Replacing nanobody side chains against a Flavobacterium response regulator

Our target is a response regulator of the LytR/AlgR family from Flavobacterium, possibly a single domain of it.

The target sequence: MEGETGTDILYIESLSNYMKLYSAKLNLPLIIYGSLSSIASEIDSNNFVQVHRSFIVNVAKIKTVTFKTLTMSNGEMIPVGRKYKILLDSFFK

The starting nanobody, numbered sequentially along the chain: DVQLVESGGGLVQPGGSLRLSCAYSGSGYILLGVDWYRQAPGKERELVAGILRQRITGADSTNYADSVKGRFTISRDSAKNTVYLQMNSLKPEDTAVYYCNALYRYGYEYNNYWGQGTQVTVSS

Co-folded model of the target and the binder:
Amino acid sequence: MEGETGTDILYIESLSNYMKLYSAKLNLPLIIYGSLSSIASEIDSNNFVQVHRSFIVNVAKIKTVTFKTLTMSNGEMIPVGRKYKILLDSFFK
Amino acid sequence: DVQLVESGGGLVQPGGSLRLSCAYSGSGYILLGVDWYRQAPGKERELVAGILRQRITGADSTNYADSVKGRFTISRDSAKNTVYLQMNSLKPEDTAVYYCNALYRYGYEYNNYWGQGTQVTVSS
């Protein structure tokens, strides 16, 4: 897998024992083996936050946040899990 | 349109070997990877091994459960549209129904498809 310097990751979605890495540079996600916890240790924690059991997002790429969802800069809507809301809100004051 | 056909299961003595095959097909579908799962009686289905084509490098990435590392090897023969699971040094605890699961892409949709399973029995 290429390093982070070659991609601009929007969000990461878990898919079974895989992860889908969505990037503004690619029209299809990269698919890799792993878990959200394992990718979090390899990616910038200052800009990435888990918002759902199945999603980690780049906070710099969030367009809007509503009651139970958020919208990424590319228009994709991502669910926000209840237990993840507190940490997400801390990025916005 | 998607078909997965498992074969190669059977009865083998402890320490023996088997090779499982997962033949895949599907017009208009792009195969990204195949995982092997197994399910022993009374237990939940568990991942055994997987192989995934890395889109950017074109190389295959593999994944193994700790219980099978060093004993099982997954491989792909793209010319035959088949993924193999070579199982060496088999133990009674490897007894299970083995399933292949294919990850396909059609357009922008990603879907998993399951085979029907093949029985592996390791018994003295």
């Amino acid at each position: 897998m290429e390093g982070e310097t070659g991609t601009d990751i929007l969000y990461i979605e878990s898919l079974s024992n895989y992860m889908k890495l969505y990037s503004a540079k690619l029209n299809l996600p990269l698919i890799i083996y792993g878990s959200l916890s394992s990718i979090a240790s390899e990616i910038d924690s200052n800009n990435f936050v888990q918002v759902h059991r199945s999603f980690i997002v780049n906070v710099a790429k969030i367009k809007t946040v509503t009651f139970k969802t958020l919208t990424m800069s590319n228009g994709e809507m991502i669910p926000v899990g209840r237990k993840y809301k507190i940490l997400l809100d801390s990025f916005f004051k | 349109d998607v078909q997965l056909v498992e074969s190669g299961g059977g009865l083998v003595q402890p320490g023996g070997s088997l090779r499982l095959s997962c033949a895949y097909s599907g017009s208009g579908y792009i195969l990204l990877g195949v995982d092997w799962y197994r399910q022993a009686p009374g237990k939940e289905r568990e991942l055994v091994a997987g192989i995934l084509r890395q889109r950017i490098t074109g190389a295959d990435s593999t994944n193994y459960a700790d219980s099978v590392k060093g004993r099982f090897t997954i491989s792909r023969d793209s010319a035959k549209n088949t993924v193999y699971l070579q199982m060496n040094s088999l133990k009674p605890e490897d007894t299970a129904v083995y399933y292949c699961n294919a990850l396909y892409r059609y357009g922008y949709e990603y879907n998993n498809y399951w085979g029907q399973g093949t029985q592996v029995t390791v018994s003295s």

Every structure and every verdict on binding here comes from prediction, with no experiment behind it.

We begin with Ile56Leu, in the nanobody's CDR2, and the result is expected to be a much weaker binder. The isoleucine rests against the target's Glu2 and Leu30, whereas with leucine the nanobody cannot be placed reliably. Moving a branch point is a small chemical change, and the contacts do not explain so large an effect. The starting design remains our baseline.

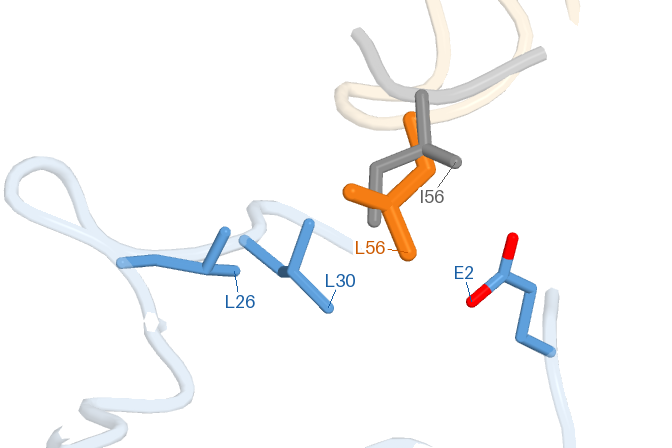
Ile56Leu laid onto the earlier pose near target Glu2, Leu26 and Leu30, with the old side chain gray, the new one orange and target residues blue. Each close-up shows one of several predicted models, with close polar atoms joined by dashes; the description keeps to bonds found in a majority of the models.

Round two tries Asp35Tyr in CDR1, which is predicted to be severely damaging. The aspartate hydrogen-bonds to the target's Asn17, Tyr18 and Tyr33, and the variant finds no dependable binding position. A compact carboxylate can accept bonds from several directions, an arrangement that a bulky ring probably cannot reproduce. The aspartate stays.

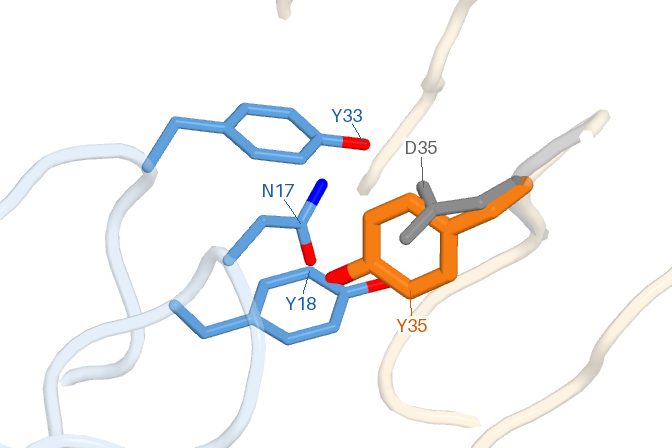
Asp35Tyr laid onto the earlier pose, with target Asn17, Tyr18 and Tyr33.

Nearby in CDR1 comes Gly33Ala, and the modelled interface improves. Glycine only grazes the target's Tyr18, while alanine's methyl group settles against it, plausibly filling a small gap. The gain comes even though the binder's Leu52 loses contact with that tyrosine and its Arg55 gives up a hydrogen bond to the backbone of target Leu28. Ala33 joins the baseline.

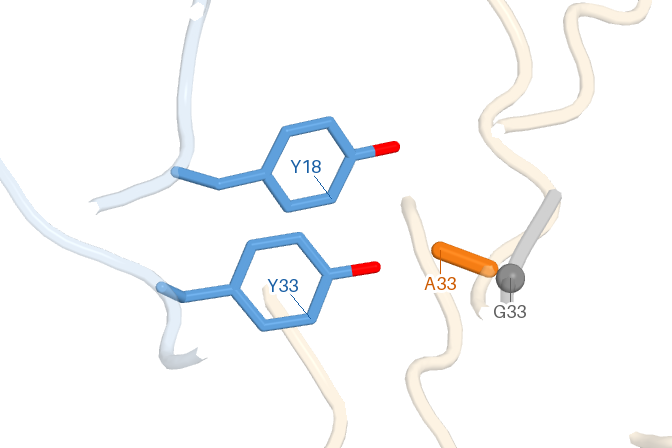
Gly33Ala with target Tyr18 and Tyr33.

Round four pairs Leu52Met with Gln54Leu, both in CDR2, and ranks far worse. Leu52 lies along the target's strand residues Ile31, Ile32 and Tyr33, while Gln54 just brushes target Leu30 and Ile31. The variant has no trustworthy pose. Flexible methionine may fit the strand less well, but we cannot separate the two replacements, and neither is kept.

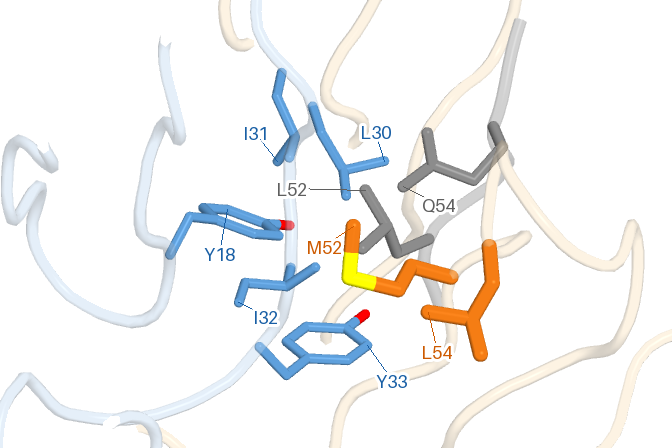
Leu52Met and Gln54Leu with target Tyr18, Leu30, Ile31, Ile32 and Tyr33.

Staying in CDR2, we take Gly50Lys together with Arg55Tyr, and the pair is predicted to be very harmful. In the baseline, Gly50 is in faint contact with target Tyr33, as is Arg55 with target Leu28. After the change, the docking is uncertain. A long, charged lysine may find no room where glycine sat, although either replacement could be responsible.

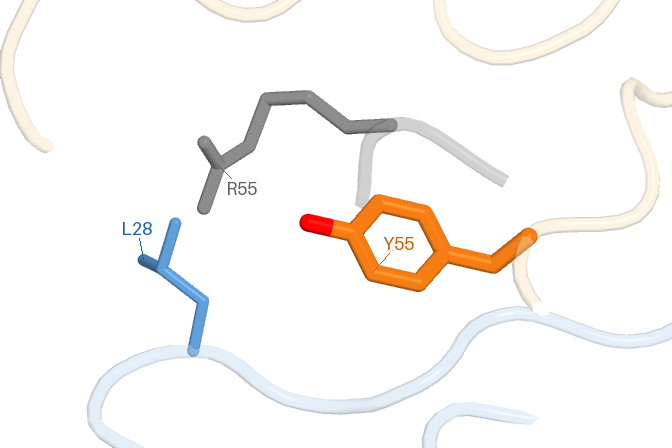
Arg55Tyr laid onto the earlier pose beside target Leu28.

Round six moves to CDR3 with Asn112Leu, which is expected to give a stronger binder. Asparagine skims the target's Ser16 and Tyr18. Leucine keeps those light contacts and just reaches target Leu15, from which the binder's Leu103 withdraws. A nonpolar side chain may suit this partly hydrophobic edge, though such faint contacts offer only a partial explanation. The baseline now carries Ala33 and Leu112.

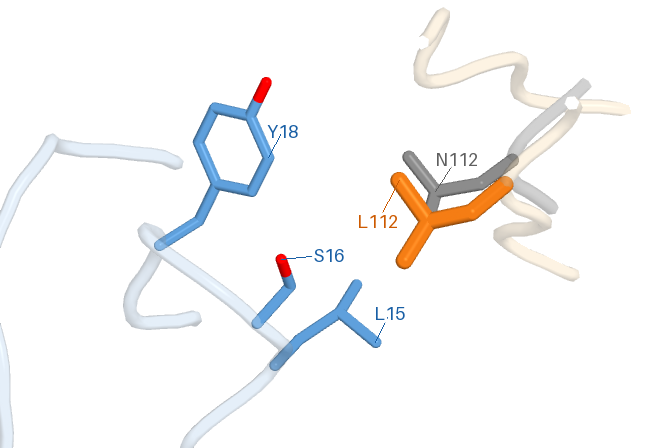
Asn112Leu with target Leu15, Ser16 and Tyr18.

Next come Gly50Tyr in CDR2 and Gly107Leu in CDR3, and the modelled interface deteriorates sharply. Leu107 hardly meets target Leu28, just like the glycine before it. Tyr50 does press against target Tyr33, and contacts are gained with target Leu15 and Tyr18. However, the binder's Asp35 and the backbone of its Ile51 both lose their hydrogen bonds to Tyr33, and its Leu52 leaves target Ile32. The new ring may be prying this region apart, though the pairing leaves that unproven.

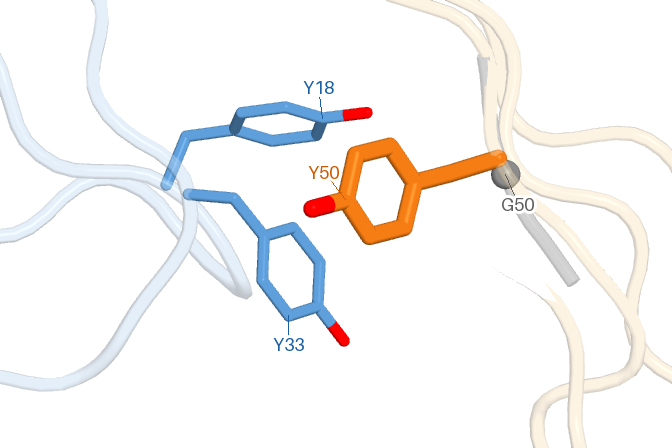
Gly50Tyr with target Tyr18 and Tyr33.

Round eight tests Leu52Lys in CDR2, and it ranks far below the baseline. Here the leucine nestles among the target's Tyr18, Ile31, Ile32 and Tyr33, and with lysine no convincing complex forms. The likely difficulty is that a charged amine is costly to bury among aliphatic and aromatic residues.

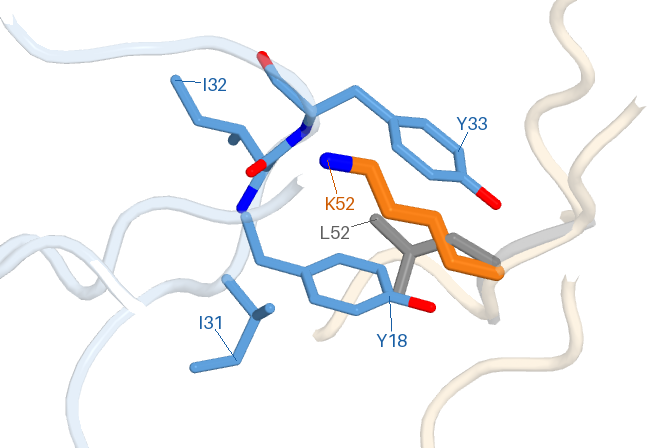
Leu52Lys laid onto the earlier pose, with target Tyr18, Ile31, Ile32 and Tyr33.

With Glu109Asp, in CDR3, we have a replacement predicted to be harmless. Neither side chain makes lasting contact with the target, so shortening it while keeping its charge plausibly changes little. Without a gain, it is not adopted in this round.

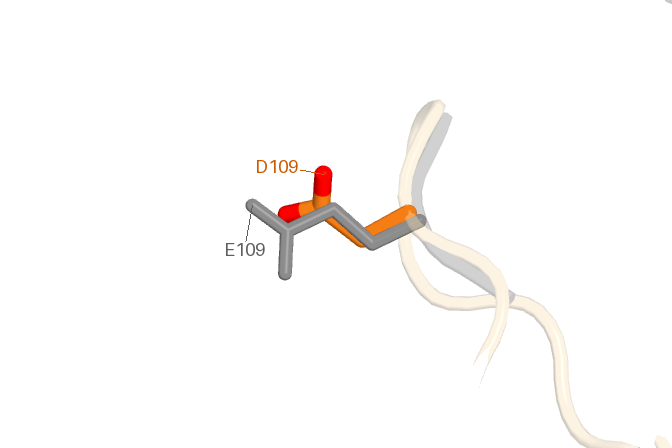
Glu109Asp, with no target residue close enough to be drawn.

Round ten returns to Ile56Leu in CDR2, and on the present baseline it is predicted to be tolerated. Ile56 no longer holds a consistent contact with the target, and leucine reaches target Leu30 without shifting the ranking. The same replacement was very costly in the starting design, so its effect appears to depend on the surrounding sequence and pose. We keep isoleucine.

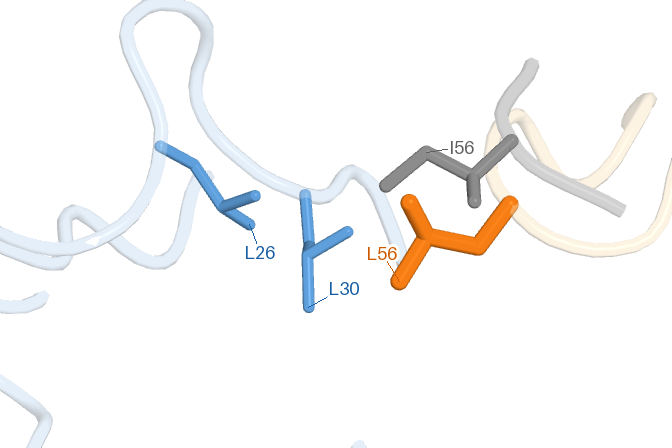
Ile56Leu with target Leu26 and Leu30.

Back in CDR3, Leu103Phe is expected to make a weaker binder. Leucine leans on the target's Tyr18, and phenylalanine extends that contact to target Leu15 and Ile31. Touching more residues does not guarantee a better fit, and the flat, rigid ring may match this space less well than a branched aliphatic chain.

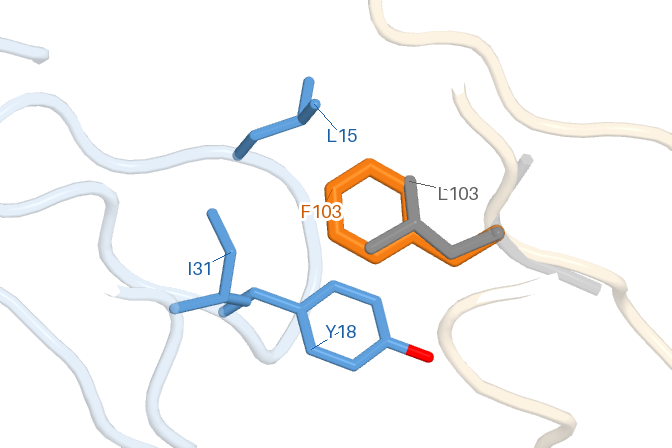
Leu103Phe with target Leu15, Tyr18 and Ile31.

Round twelve makes the single replacement Gly50Ile in CDR2, which is predicted to be highly damaging. Glycine sits at the fringe of target Tyr33, and isoleucine leaves the binder without a well-defined pose. With the earlier lysine and tyrosine variants, this suggests that the position has little room for a large side chain, whatever its chemistry.

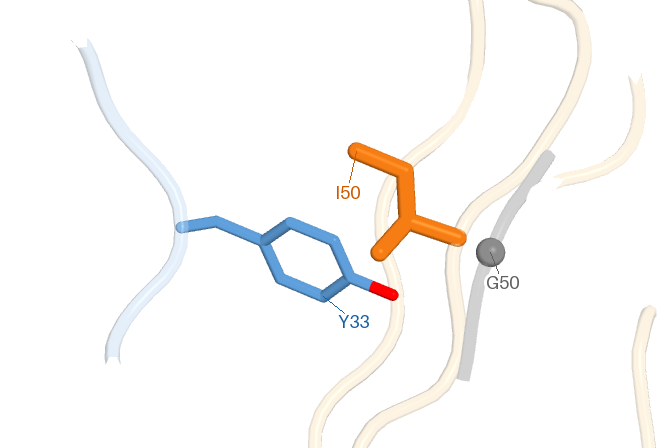
Gly50Ile laid onto the earlier pose beside target Tyr33.

Now we try Arg105Gly in CDR3, and the design ranks worse. Arginine lies against Leu28 in a target loop, a contact that glycine does not maintain. Arginine's long hydrocarbon stem can cover a nonpolar neighbour, so losing that cover may be the cost. Glycine could also loosen CDR3.

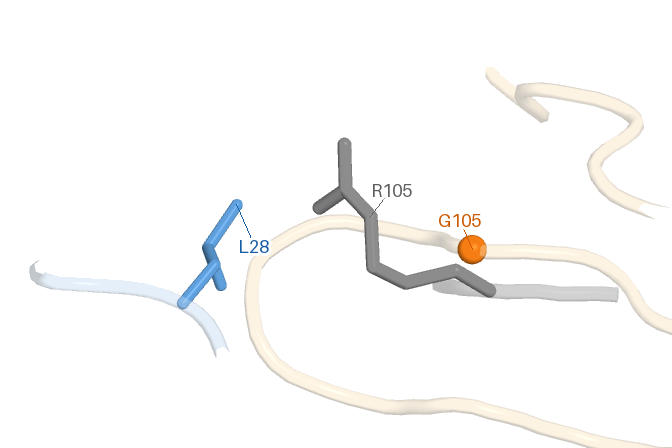
Arg105Gly with target Leu28.

In round fourteen, Leu103Met in CDR3 is predicted to be harmful. Methionine preserves the contact with target Tyr18, and the binder's Leu112 even closes onto target Leu15. The contacts alone do not account for the drop. As with phenylalanine, the position may need leucine's particular shape as well as its hydrophobicity.

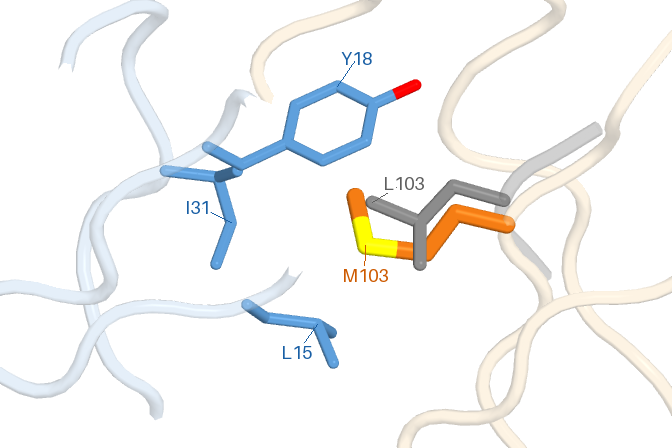
Leu103Met with target Leu15, Tyr18 and Ile31.

At the same position, Leu103Tyr is expected to give a far weaker binder. Where leucine meets target Tyr18, tyrosine yields no reliable arrangement of the two proteins. It fares worse than phenylalanine, perhaps because it adds a hydroxyl needing a partner to an already awkward ring. Leu103 stays.

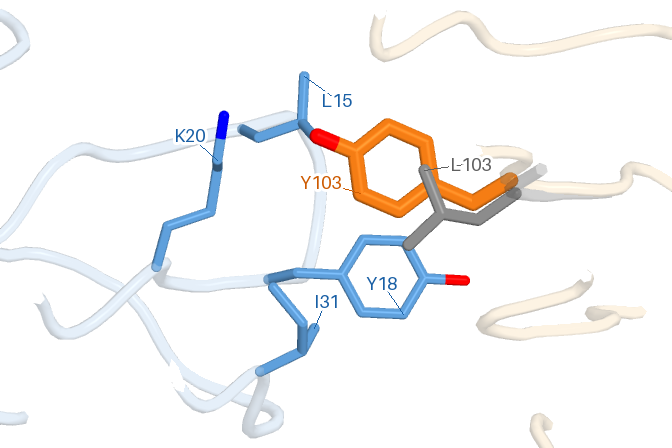
Leu103Tyr laid onto the earlier pose, with target Leu15, Tyr18, Lys20 and Ile31.

Round sixteen brings Leu52Ser in CDR2, and the modelled interface deteriorates badly. Leucine's contacts with target Tyr18, Ile31, Ile32 and Tyr33 give way to an uncertain pose. Small, polar serine presumably cannot cover this hydrophobic surface. Since lysine also fares poorly, the position appears to need both bulk and nonpolar character.

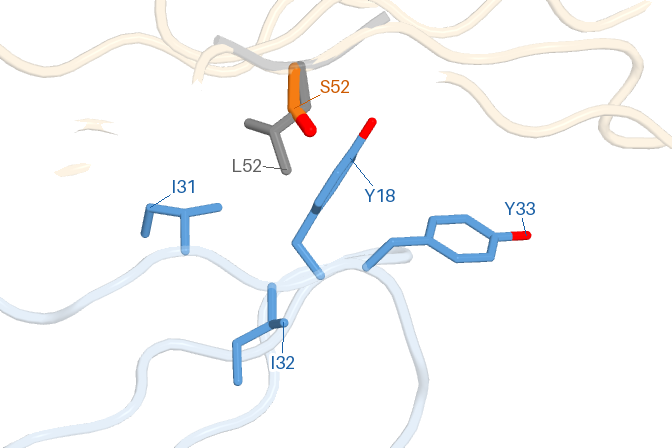
Leu52Ser with target Tyr18, Ile31, Ile32 and Tyr33.

We then combine Ile51Leu in CDR2 with Tyr110Phe in CDR3, and the pair ranks worse. Leu51 retains the backbone hydrogen bond to target Tyr33, and Phe110 retains the contacts with target Lys20, Pro29 and Ile31. The binder even gains hydrogen bonds from Tyr37 to target Ser16 and from the Leu52 backbone to target Tyr33, while its Tyr108 reaches target Asn27. These contacts do not explain the decline, and we cannot assign it to either replacement.

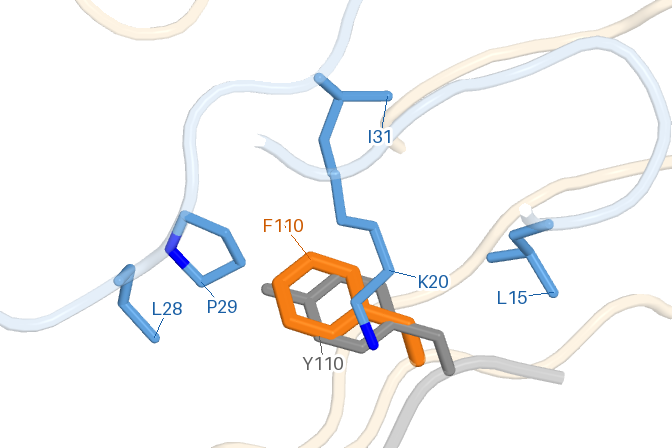
Tyr110Phe with target Leu15, Lys20, Leu28, Pro29 and Ile31.

Round eighteen takes Tyr110Val alone, and it is predicted to be very damaging. Valine still meets the target's Lys20 and Ile31 but no longer reaches Pro29. New contacts from the binder's Leu103 to target Ile31, and from its Leu112 to target Leu15, do not compensate. Aromatic rings sit well against proline and the stem of lysine, and valine is probably too short to span this patch.

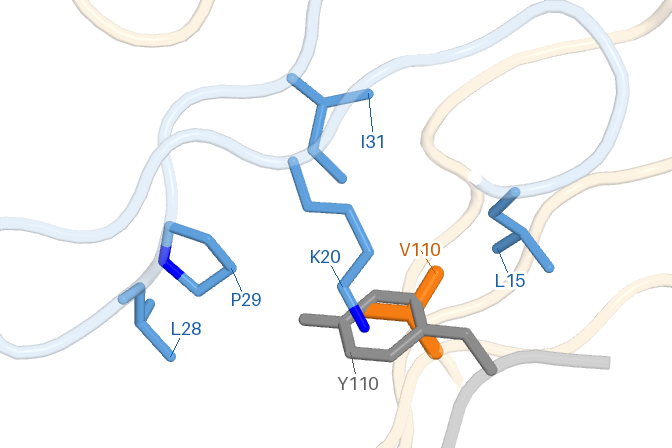
Tyr110Val with target Leu15, Lys20, Leu28, Pro29 and Ile31.

Round nineteen joins Tyr29Arg in CDR1 with Glu109Asp in CDR3, and the combination is predicted to be advantageous. Neither position keeps up a contact with the target, before or after, although the binder's Leu103 regains target Leu15. Glu109Asp alone made no real difference, which points to Arg29 or to the two acting together. Any effect is presumably indirect, and the contacts leave its mechanism open. Both replacements enter the baseline.

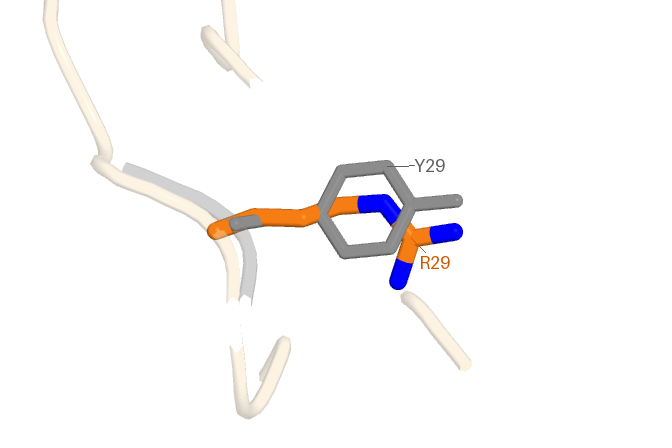
Tyr29Arg, with no target residue close enough to be drawn.

That makes this our best design, carrying Tyr29Arg, Gly33Ala, Glu109Asp and Asn112Leu. It ranks far better than the starting nanobody, and its predicted interface is moderately confident.

The final sequence: DVQLVESGGGLVQPGGSLRLSCAYSGSGRILLAVDWYRQAPGKERELVAGILRQRITGADSTNYADSVKGRFTISRDSAKNTVYLQMNSLKPEDTAVYYCNALYRYGYDYNLYWGQGTQVTVSS

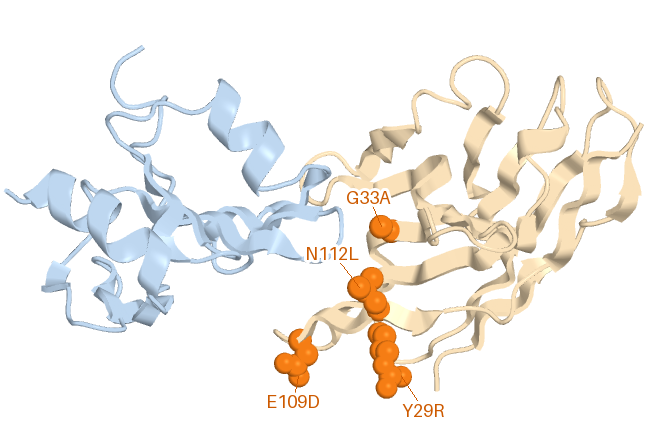
The final complex, with the target pale blue, the binder pale orange and the side chains that differ from the start as orange spheres.

So what does this target want from a binder? The predictions favor a polar anchor next to well-fitted hydrophobic contacts. The anchor is the binder's Asp35, hydrogen-bonded to target Asn17, Tyr18 and Tyr33, with the backbone of binder Ile51 also bonding to Tyr33. The nanobody framework supports this region, with Tyr37 and Leu47 at target Asn17 and Asn63 at target Tyr33, although those positions were never varied.

Around the anchor, the predictions favor leucine at binder position 52 along the target strand from Ile31 to Tyr33, and leucine at 103 against target Leu15 and Tyr18. They favor a small alanine at 33 against that same Tyr18, and leucine over asparagine at 112. Binder Tyr110 supplies a ring spanning target Lys20, Pro29 and Ile31, while binder Arg55, Arg105 and Tyr108 cover target Leu28. Away from direct contact, Arg29 with Asp109 is preferred for reasons that remain unclear.

The predictions argue against bulk at binder positions 35 and 50, charged or small polar residues at 52, rings or methionine at 103, and shrinking the side chains at 105 or 110. Above all, they favor side chains that fit their space and preserve the hydrogen bonds to target Tyr33, since extra contacts alone repeatedly fail to improve the ranking.